# A minibinder against a Bacillales XRE-family regulator

The surface covered by this binder was a mostly helical patch, where leucine, alanine and threonine side chains lay among lysines, an arginine and exposed backbone. It belonged to an XRE-family DNA-binding transcriptional regulator from Bacillales.

The target sequence: MAISYKPLFRLLTERELTKSQFREAIGMGTTQLAKMGKGEYIALELIDKICAHFDVQPGDVIEYVKEPKEI

The 88-residue starting binder: SLRKYTLNGDGSPEERSANNLIRDAITVVENGTAPDSGLPLSEDDMIDTLRVIIDLFDDIIAMTTDKNIIDTINMVKDYIRDFIKLLQ

Predicted complex (target, then binder):
């Protein structure tokens, strides 16, 4: 998958939030959190909620990463 | 049954968080459905969701010193791990 959620996890670290605190603040379900943790696509509506909660832009939550030939 | 692990203490934030995760685990284990949507889960998605629930329990353990909450969480985690083995 070319979309990375690494910026979001960095944001959580900067704000000193656990994944549990983050999930409860956003109202994200455990299944959606599982998808994000696996690097799978999540609904854009979740990106919207995250941006609204933290007052940031989508580029602060996700980034595009070109797939390397081998990982 | 996971239902016996529901906490009935003081209603602390950590206790409420733990009970919410126990409820999610029950939904996945007993119904095979996503707690947030009610839609059916594949066995792989059940395992993935249960593993996230275990990780979130670890966050709660780090935030509390309440022995009853910690001990209950560890028993629930063991139950979930045993269930995952049955699916694999």
């Amino acid at each position: 998958m070319a979309i990375s959620y690494k910026p979001l996890f960095r944001l959580l670290t900067e704000r000193e939030l656990t994944k549990s605190q983050f999930r409860e603040a956003i109202g994200m379900g455990t299944t959606q959190l599982a998808k994000m943790g696996k690097g799978e696509y999540i609904a854009l509506e979740l990106i919207d909620k995250i941006c609204a909660h933290f007052d940031v832009q989508p580029g602060d939550v996700i980034e595009y990463v070109k797939e390397p030939k081998e990982i | 049954s996971l239902r016996k692990y529901t906490l009935n203490g003081d209603g602390s934030p950590e206790e409420r968080s733990a009970n919410n995760l126990i409820r999610d685990a029950i939904t996945v284990v007993e119904n095979g459905t996503a707690p947030d949507s009610g839609l059916p889960l594949s066995e792989d998605d059940m395992i993935d969701t249960l593993r996230v629930i275990i990780d979130l329990f670890d966050d709660i353990i780090a935030m509390t010193t309440d022995k009853n909450i910690i001990d209950t969480i560890n028993m629930v985690k063991d139950y979930i791990r045993d269930f995952i083995k049955l699916l694999q």

All the structures here were computed, and every verdict on binding was a prediction drawn from them, not a measurement.

The binder's second helix lay across the patch, with Val52 and Leu56 meeting at target Leu33, Asp48 paired with target Lys38, and Asp59 hydrogen-bonded to the target's backbone. The first helix and a loop added contacts alongside. Every swap was made in the binder, and each mutant was built on, and compared with, the best design so far.

## 1. Position 36

We began with aspartate 36 to serine, in the loop that rested against target Gly29. The swap was predicted to destabilize the complex and was dropped. No reliable bound arrangement emerged, perhaps because serine was too short to keep that contact.

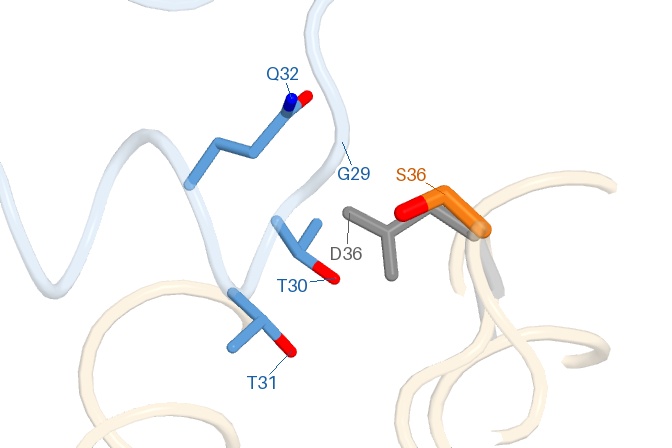
Aspartate 36 to serine near target Gly29 through Gln32, with the old side chain gray, the new one orange and target residues blue. In every panel, a dashed line is a polar contact in that particular model; the text counts only contacts that most of the models share.

## 2. Positions 21 and 59

Next came leucine 21 to tryptophan and aspartate 59 to tryptophan. Leu21 had grazed target Arg23 and Thr30, while Asp59 had hydrogen-bonded to the backbone of target Lys19 and Ser20. The predicted effect was strongly negative, and the binder could not be placed with confidence. Losing the carboxylate that held the backbone was a plausible cause, though either bulky ring might also have interfered.

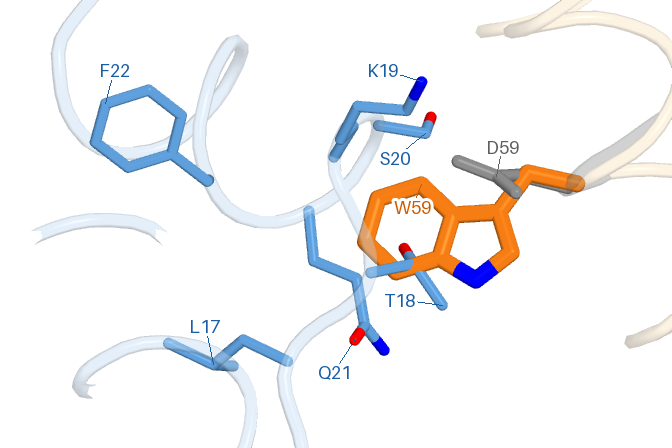
Aspartate 59 to tryptophan beside target Thr18, Lys19 and Ser20.

## 3. Positions 53 and 56

This mutant combined isoleucine 53 to arginine with leucine 56 to aspartate. Ile53 had touched target Thr30, and Leu56 had nestled among target Lys19, Ser20, Arg23 and Leu33. It was predicted to bind far more weakly. Its docking was uncertain, probably because burying charges in place of hydrophobic side chains is costly.

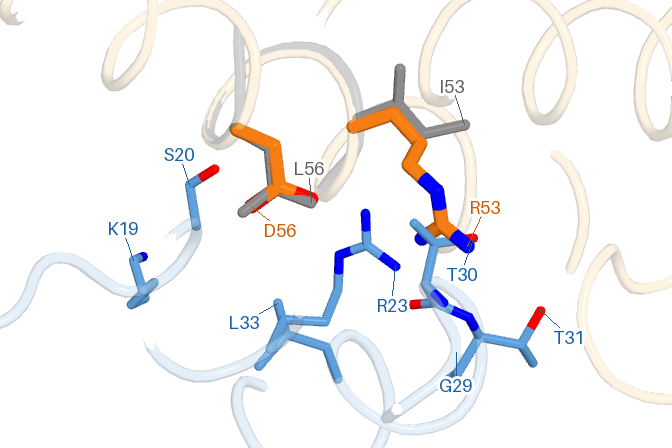
Isoleucine 53 to arginine and leucine 56 to aspartate near target Lys19, Arg23, Thr30 and Leu33.

## 4. Positions 34 and 56

Leucine 56 to aspartate appeared again, now with alanine 34 to tryptophan, at a loop contact with target Thr31. The pair was predicted to be highly deleterious and gave no dependable complex. Suspicion fell on the shared Asp56, although that swap was never tested alone.

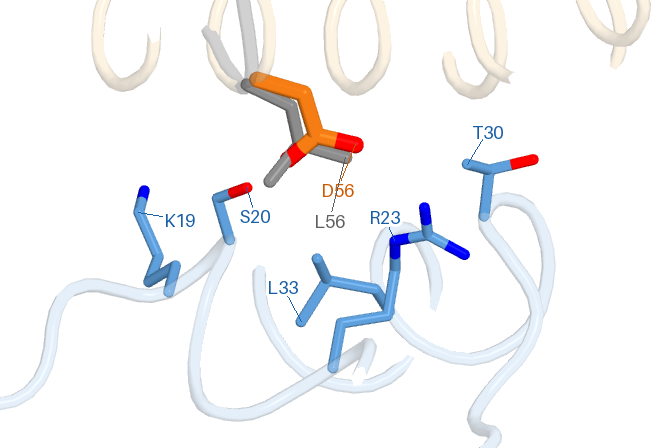
Leucine 56 to aspartate among target Lys19, Ser20, Arg23 and Leu33.

## 5. Positions 48 and 52

Here the swaps were aspartate 48 to tyrosine and valine 52 to asparagine. Asp48 had formed a salt bridge with target Lys38, and Val52 had covered target Leu33 and Ala34. Together they were predicted to destabilize the complex greatly. The binder found no convincing position, which could reflect the lost charge pair, a polar amide on a nonpolar spot, or both.

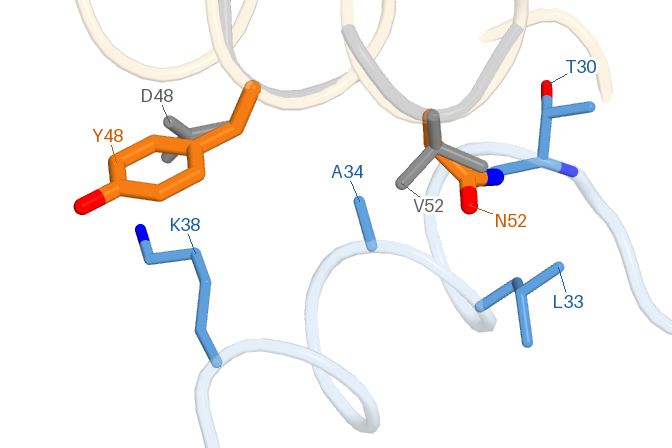
Aspartate 48 to tyrosine and valine 52 to asparagine near target Leu33, Ala34 and Lys38.

## 6. Positions 16 and 86

Arginine 16 to glutamate and leucine 86 to alanine changed residues in the first and third helices, neither in regular contact with the target. The mutant was predicted to be neutral and was not kept. The new residues also stayed off the interface, which probably explained the indifference.

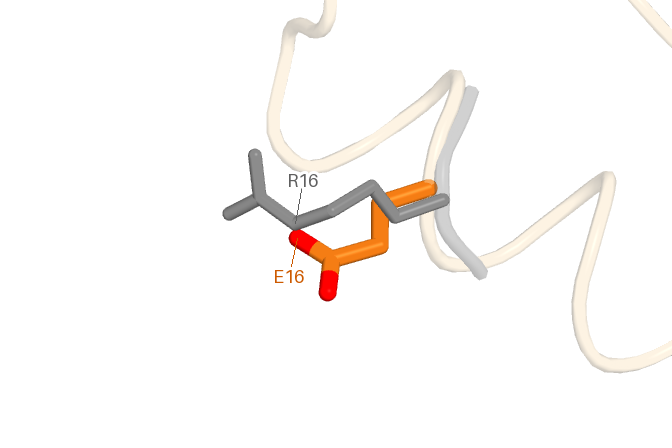
Arginine 16 to glutamate, with no target residue close enough to show.

## 7. Positions 36 and 52

Aspartate 36 to asparagine, at target Gly29, came with valine 52 to methionine, over target Leu33 and Ala34. Predicted binding hardly moved, so we stayed with the starting design. Both replacements kept those contacts, and binder Thr49 gained one with target Thr31. Apparently the nonpolar spot had room for a longer side chain.

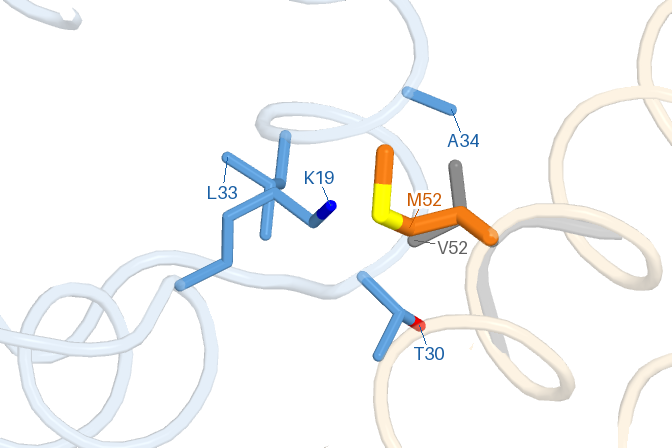
Valine 52 to methionine beside target Leu33 and Ala34.

## 8. Positions 41 and 55

Leucine 41 to asparagine and aspartate 55 to tryptophan replaced residues that had brushed target Thr31 and Lys19, respectively. The predicted effect was large and negative, with no trustworthy binding geometry. Such faint contacts did not explain it, though Leu41 may have supported the binder's own loop.

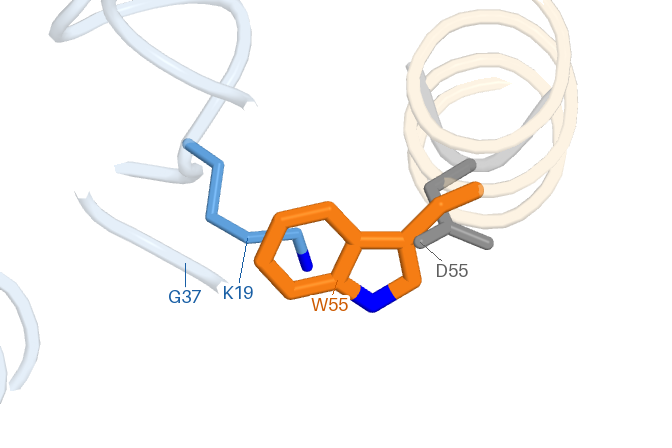
Aspartate 55 to tryptophan near target Lys19 and Gly37.

## 9. Position 36

Aspartate 36 to glutamate added one methylene to the side chain against target Gly29. This mutant was predicted to bind more tightly and became the best design so far. Glu36 still touched Gly29 but also reached target Thr31 and Gln32, hydrogen-bonding to both backbones and to the threonine side chain. The extra length probably brought the carboxylate to the start of a target helix, where free backbone amides welcome a negative charge.

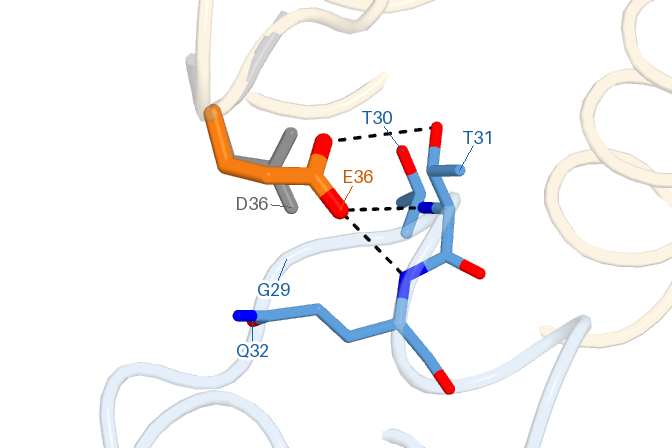
Aspartate 36 to glutamate beside target Gly29, Thr31 and Gln32.

## 10. Positions 10 and 55

On that background came aspartate 10 to serine and aspartate 55 to glutamate. Asp10 had no lasting target contact, and Asp55 had only just reached target Lys19. The pair was predicted to be beneficial, and both were carried forward. Ser10 remained unengaged, while Glu55 formed a salt bridge with Lys19. Longer reach was the likelier explanation, although the swaps were not separated.

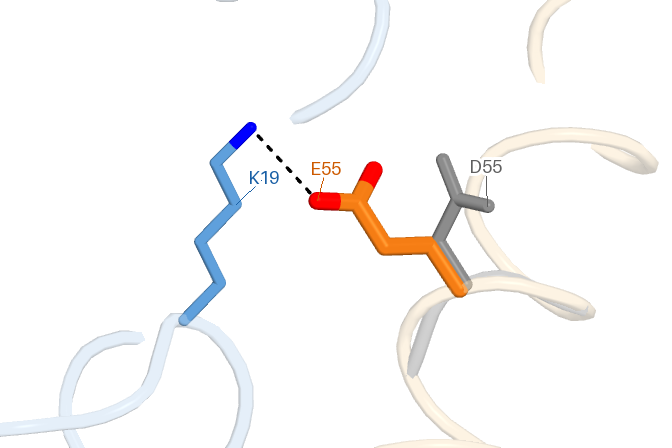
Aspartate 55 to glutamate beside target Lys19.

## 11. Positions 24 and 35

Aspartate 24 to glutamate was paired with proline 35 to isoleucine. Asp24 had hydrogen-bonded to target Thr30, and Pro35 had skimmed target Thr30 and Thr31. The predicted effect was negligible, and neither was kept. Glu24 added a salt bridge to target Arg23 and a bond to the Thr30 backbone, while Ile35 made no consistent contact. Extra contacts alone did not guarantee a better prediction.

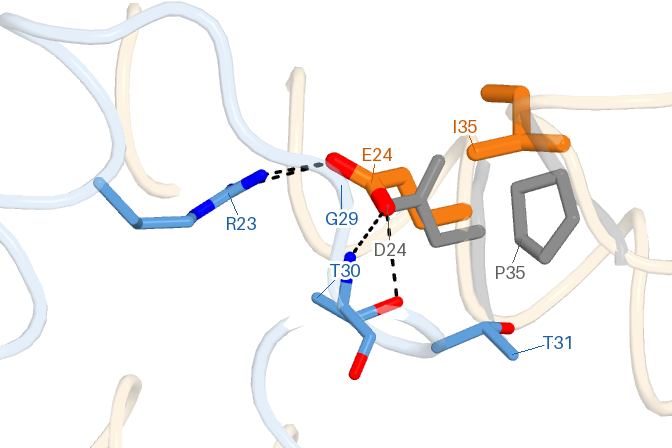
Aspartate 24 to glutamate and proline 35 to isoleucine near target Arg23, Thr30 and Thr31.

## 12. Positions 45 and 52

Valine 52 to methionine returned over target Leu33 and Ala34, this time with aspartate 45 to glutamate. Asp45 had been bridging to target Lys38 while lying near the like-charged target Glu40. The swaps were predicted to stabilize the complex, and both were retained.

Met52 covered the same residues as valine, and Glu45 merely grazed target Lys35. Binder Asp48 now lay near target Glu40, and binder Glu36 lost its bond to the side chain of target Thr31. These contacts gave no clear reason for the gain, particularly since Met52 had earlier been part of a neutral mutant.

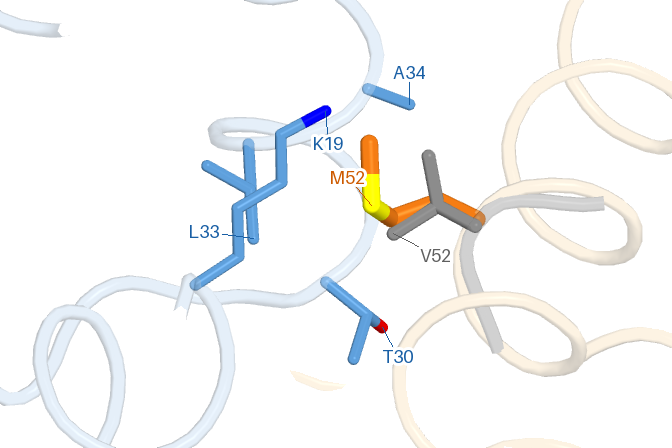
Valine 52 to methionine with target Lys19, Thr30, Leu33 and Ala34.

## 13. Positions 24 and 59

Aspartate 24 to tryptophan and aspartate 59 to serine changed the hydrogen-bond partners of target Thr30 and of the target backbone at Lys19 and Ser20. Much weaker binding was predicted, and no well-defined complex formed. Both mutants lacking Asp59 had now fared badly, suggesting that its carboxylate mattered, but each also put a tryptophan in the first helix.

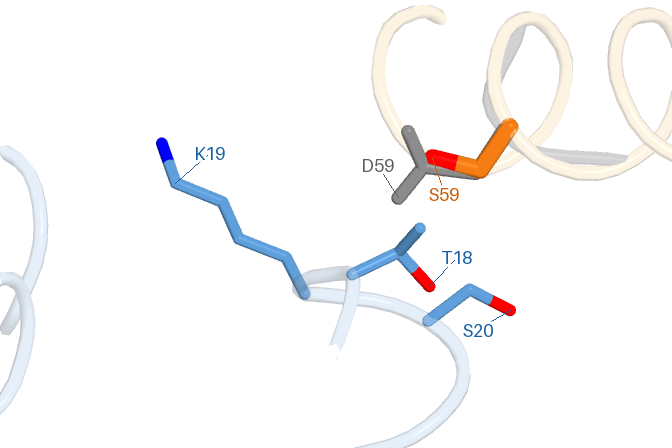
Aspartate 59 to serine beside target Thr18, Lys19 and Ser20.

## 14. Positions 51, 52 and 55

This mutant carried arginine 51 to lysine, methionine 52 to valine and glutamate 55 to aspartate. Arg51 had no regular target partner, Met52 lay on target Leu33 and Ala34, and Glu55 paired with target Lys19. The combination was predicted to be deleterious and was set aside. Lys51 stayed unengaged, Val52 kept the same neighbors, and binder Leu56 picked up target Arg23. Asp55, however, lost the salt bridge, which again suggested that reach mattered.

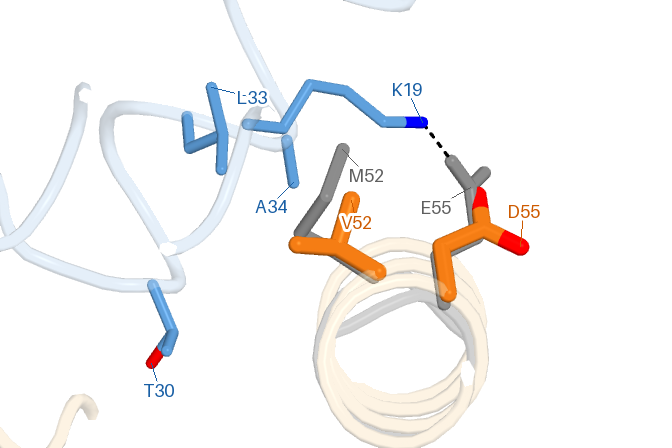
Methionine 52 to valine and glutamate 55 to aspartate near target Lys19, Leu33 and Ala34.

## 15. Positions 24, 35 and 43

Then came aspartate 24 to serine, proline 35 to serine and glutamate 43 to lysine. Asp24 had bonded to target Thr30, Pro35 had lightly touched target Thr30 and Thr31, and Glu43 had no persistent contact. The predicted effect was positive, and all three joined the best design so far.

Ser24 preserved the hydrogen bond, Ser35 grazed Thr30, and Lys43 stayed off the interface. Elsewhere, binder Asn20 gained a hydrogen bond to target Arg23, and binder Glu45 a salt bridge to target Lys35. The benefit may therefore have been indirect, and no single swap could be credited.

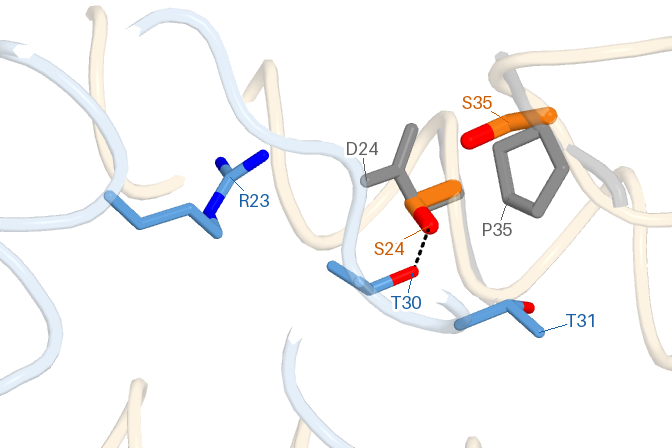
Aspartate 24 to serine and proline 35 to serine near target Arg23, Thr30 and Thr31.

## 16. Positions 36 and 48

Glutamate 36 to tyrosine came with aspartate 48 to proline. Glu36 had held the backbone of target Thr31 and Gln32, and Asp48 had paired with target Lys38. The swaps were predicted to destabilize the complex severely and were discarded. No credible placement remained, plausibly because tyrosine could not stand in for the carboxylate, or because proline removed a salt bridge and strained the helix.

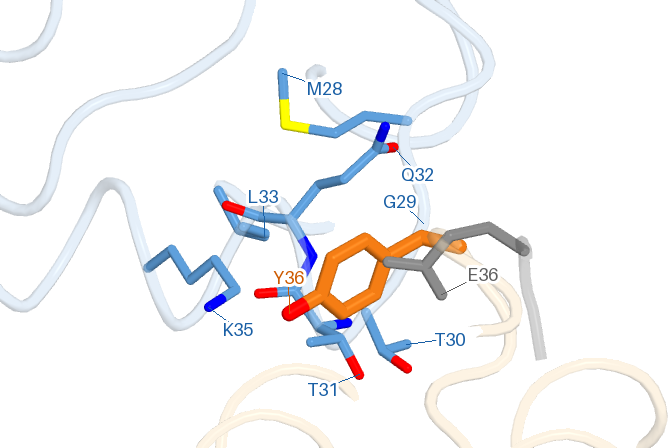
Glutamate 36 to tyrosine near target Gly29, Thr31 and Gln32.

## What this target wanted

The best design overall was mutant 15, predicted to bind far more tightly than the start, with a confidently modelled interface. It carried Ser10, Ser24, Ser35, Glu36, Lys43, Glu45, Met52 and Glu55.

Its sequence: SLRKYTLNGSGSPEERSANNLIRSAITVVENGTASESGLPLSKDEMIDTLRMIIELFDDIIAMTTDKNIIDTINMVKDYIRDFIKLLQ

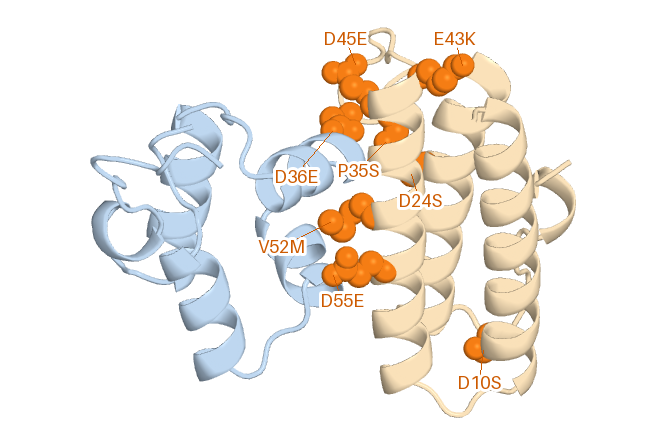
The final complex, with the target pale blue, the binder pale orange and side chains that differ from the start as orange spheres.

The predictions favored a hydrophobic center on the binder's second helix: methionine or valine at 52 over target Leu33 and Ala34, Ile53 on target Thr30, and Leu56 against Leu33. Around it they favored carboxylates that reached the target's backbone, with Glu36 at Thr31 and Gln32 and Asp59 at Lys19 and Ser20. Glu36 was the only gain isolated by a single swap.

At the rim, binder Glu45, Asp48 and Glu55 met target Lys35, Lys38 and Lys19, respectively, and a serine at 24 sufficed to bond to target Thr30. Although most of the evidence came from combined swaps, the predictions argued against polar or charged residues in the center, serine at 36, proline within the contact helix, and large aromatic rings in place of the interface's acidic side chains.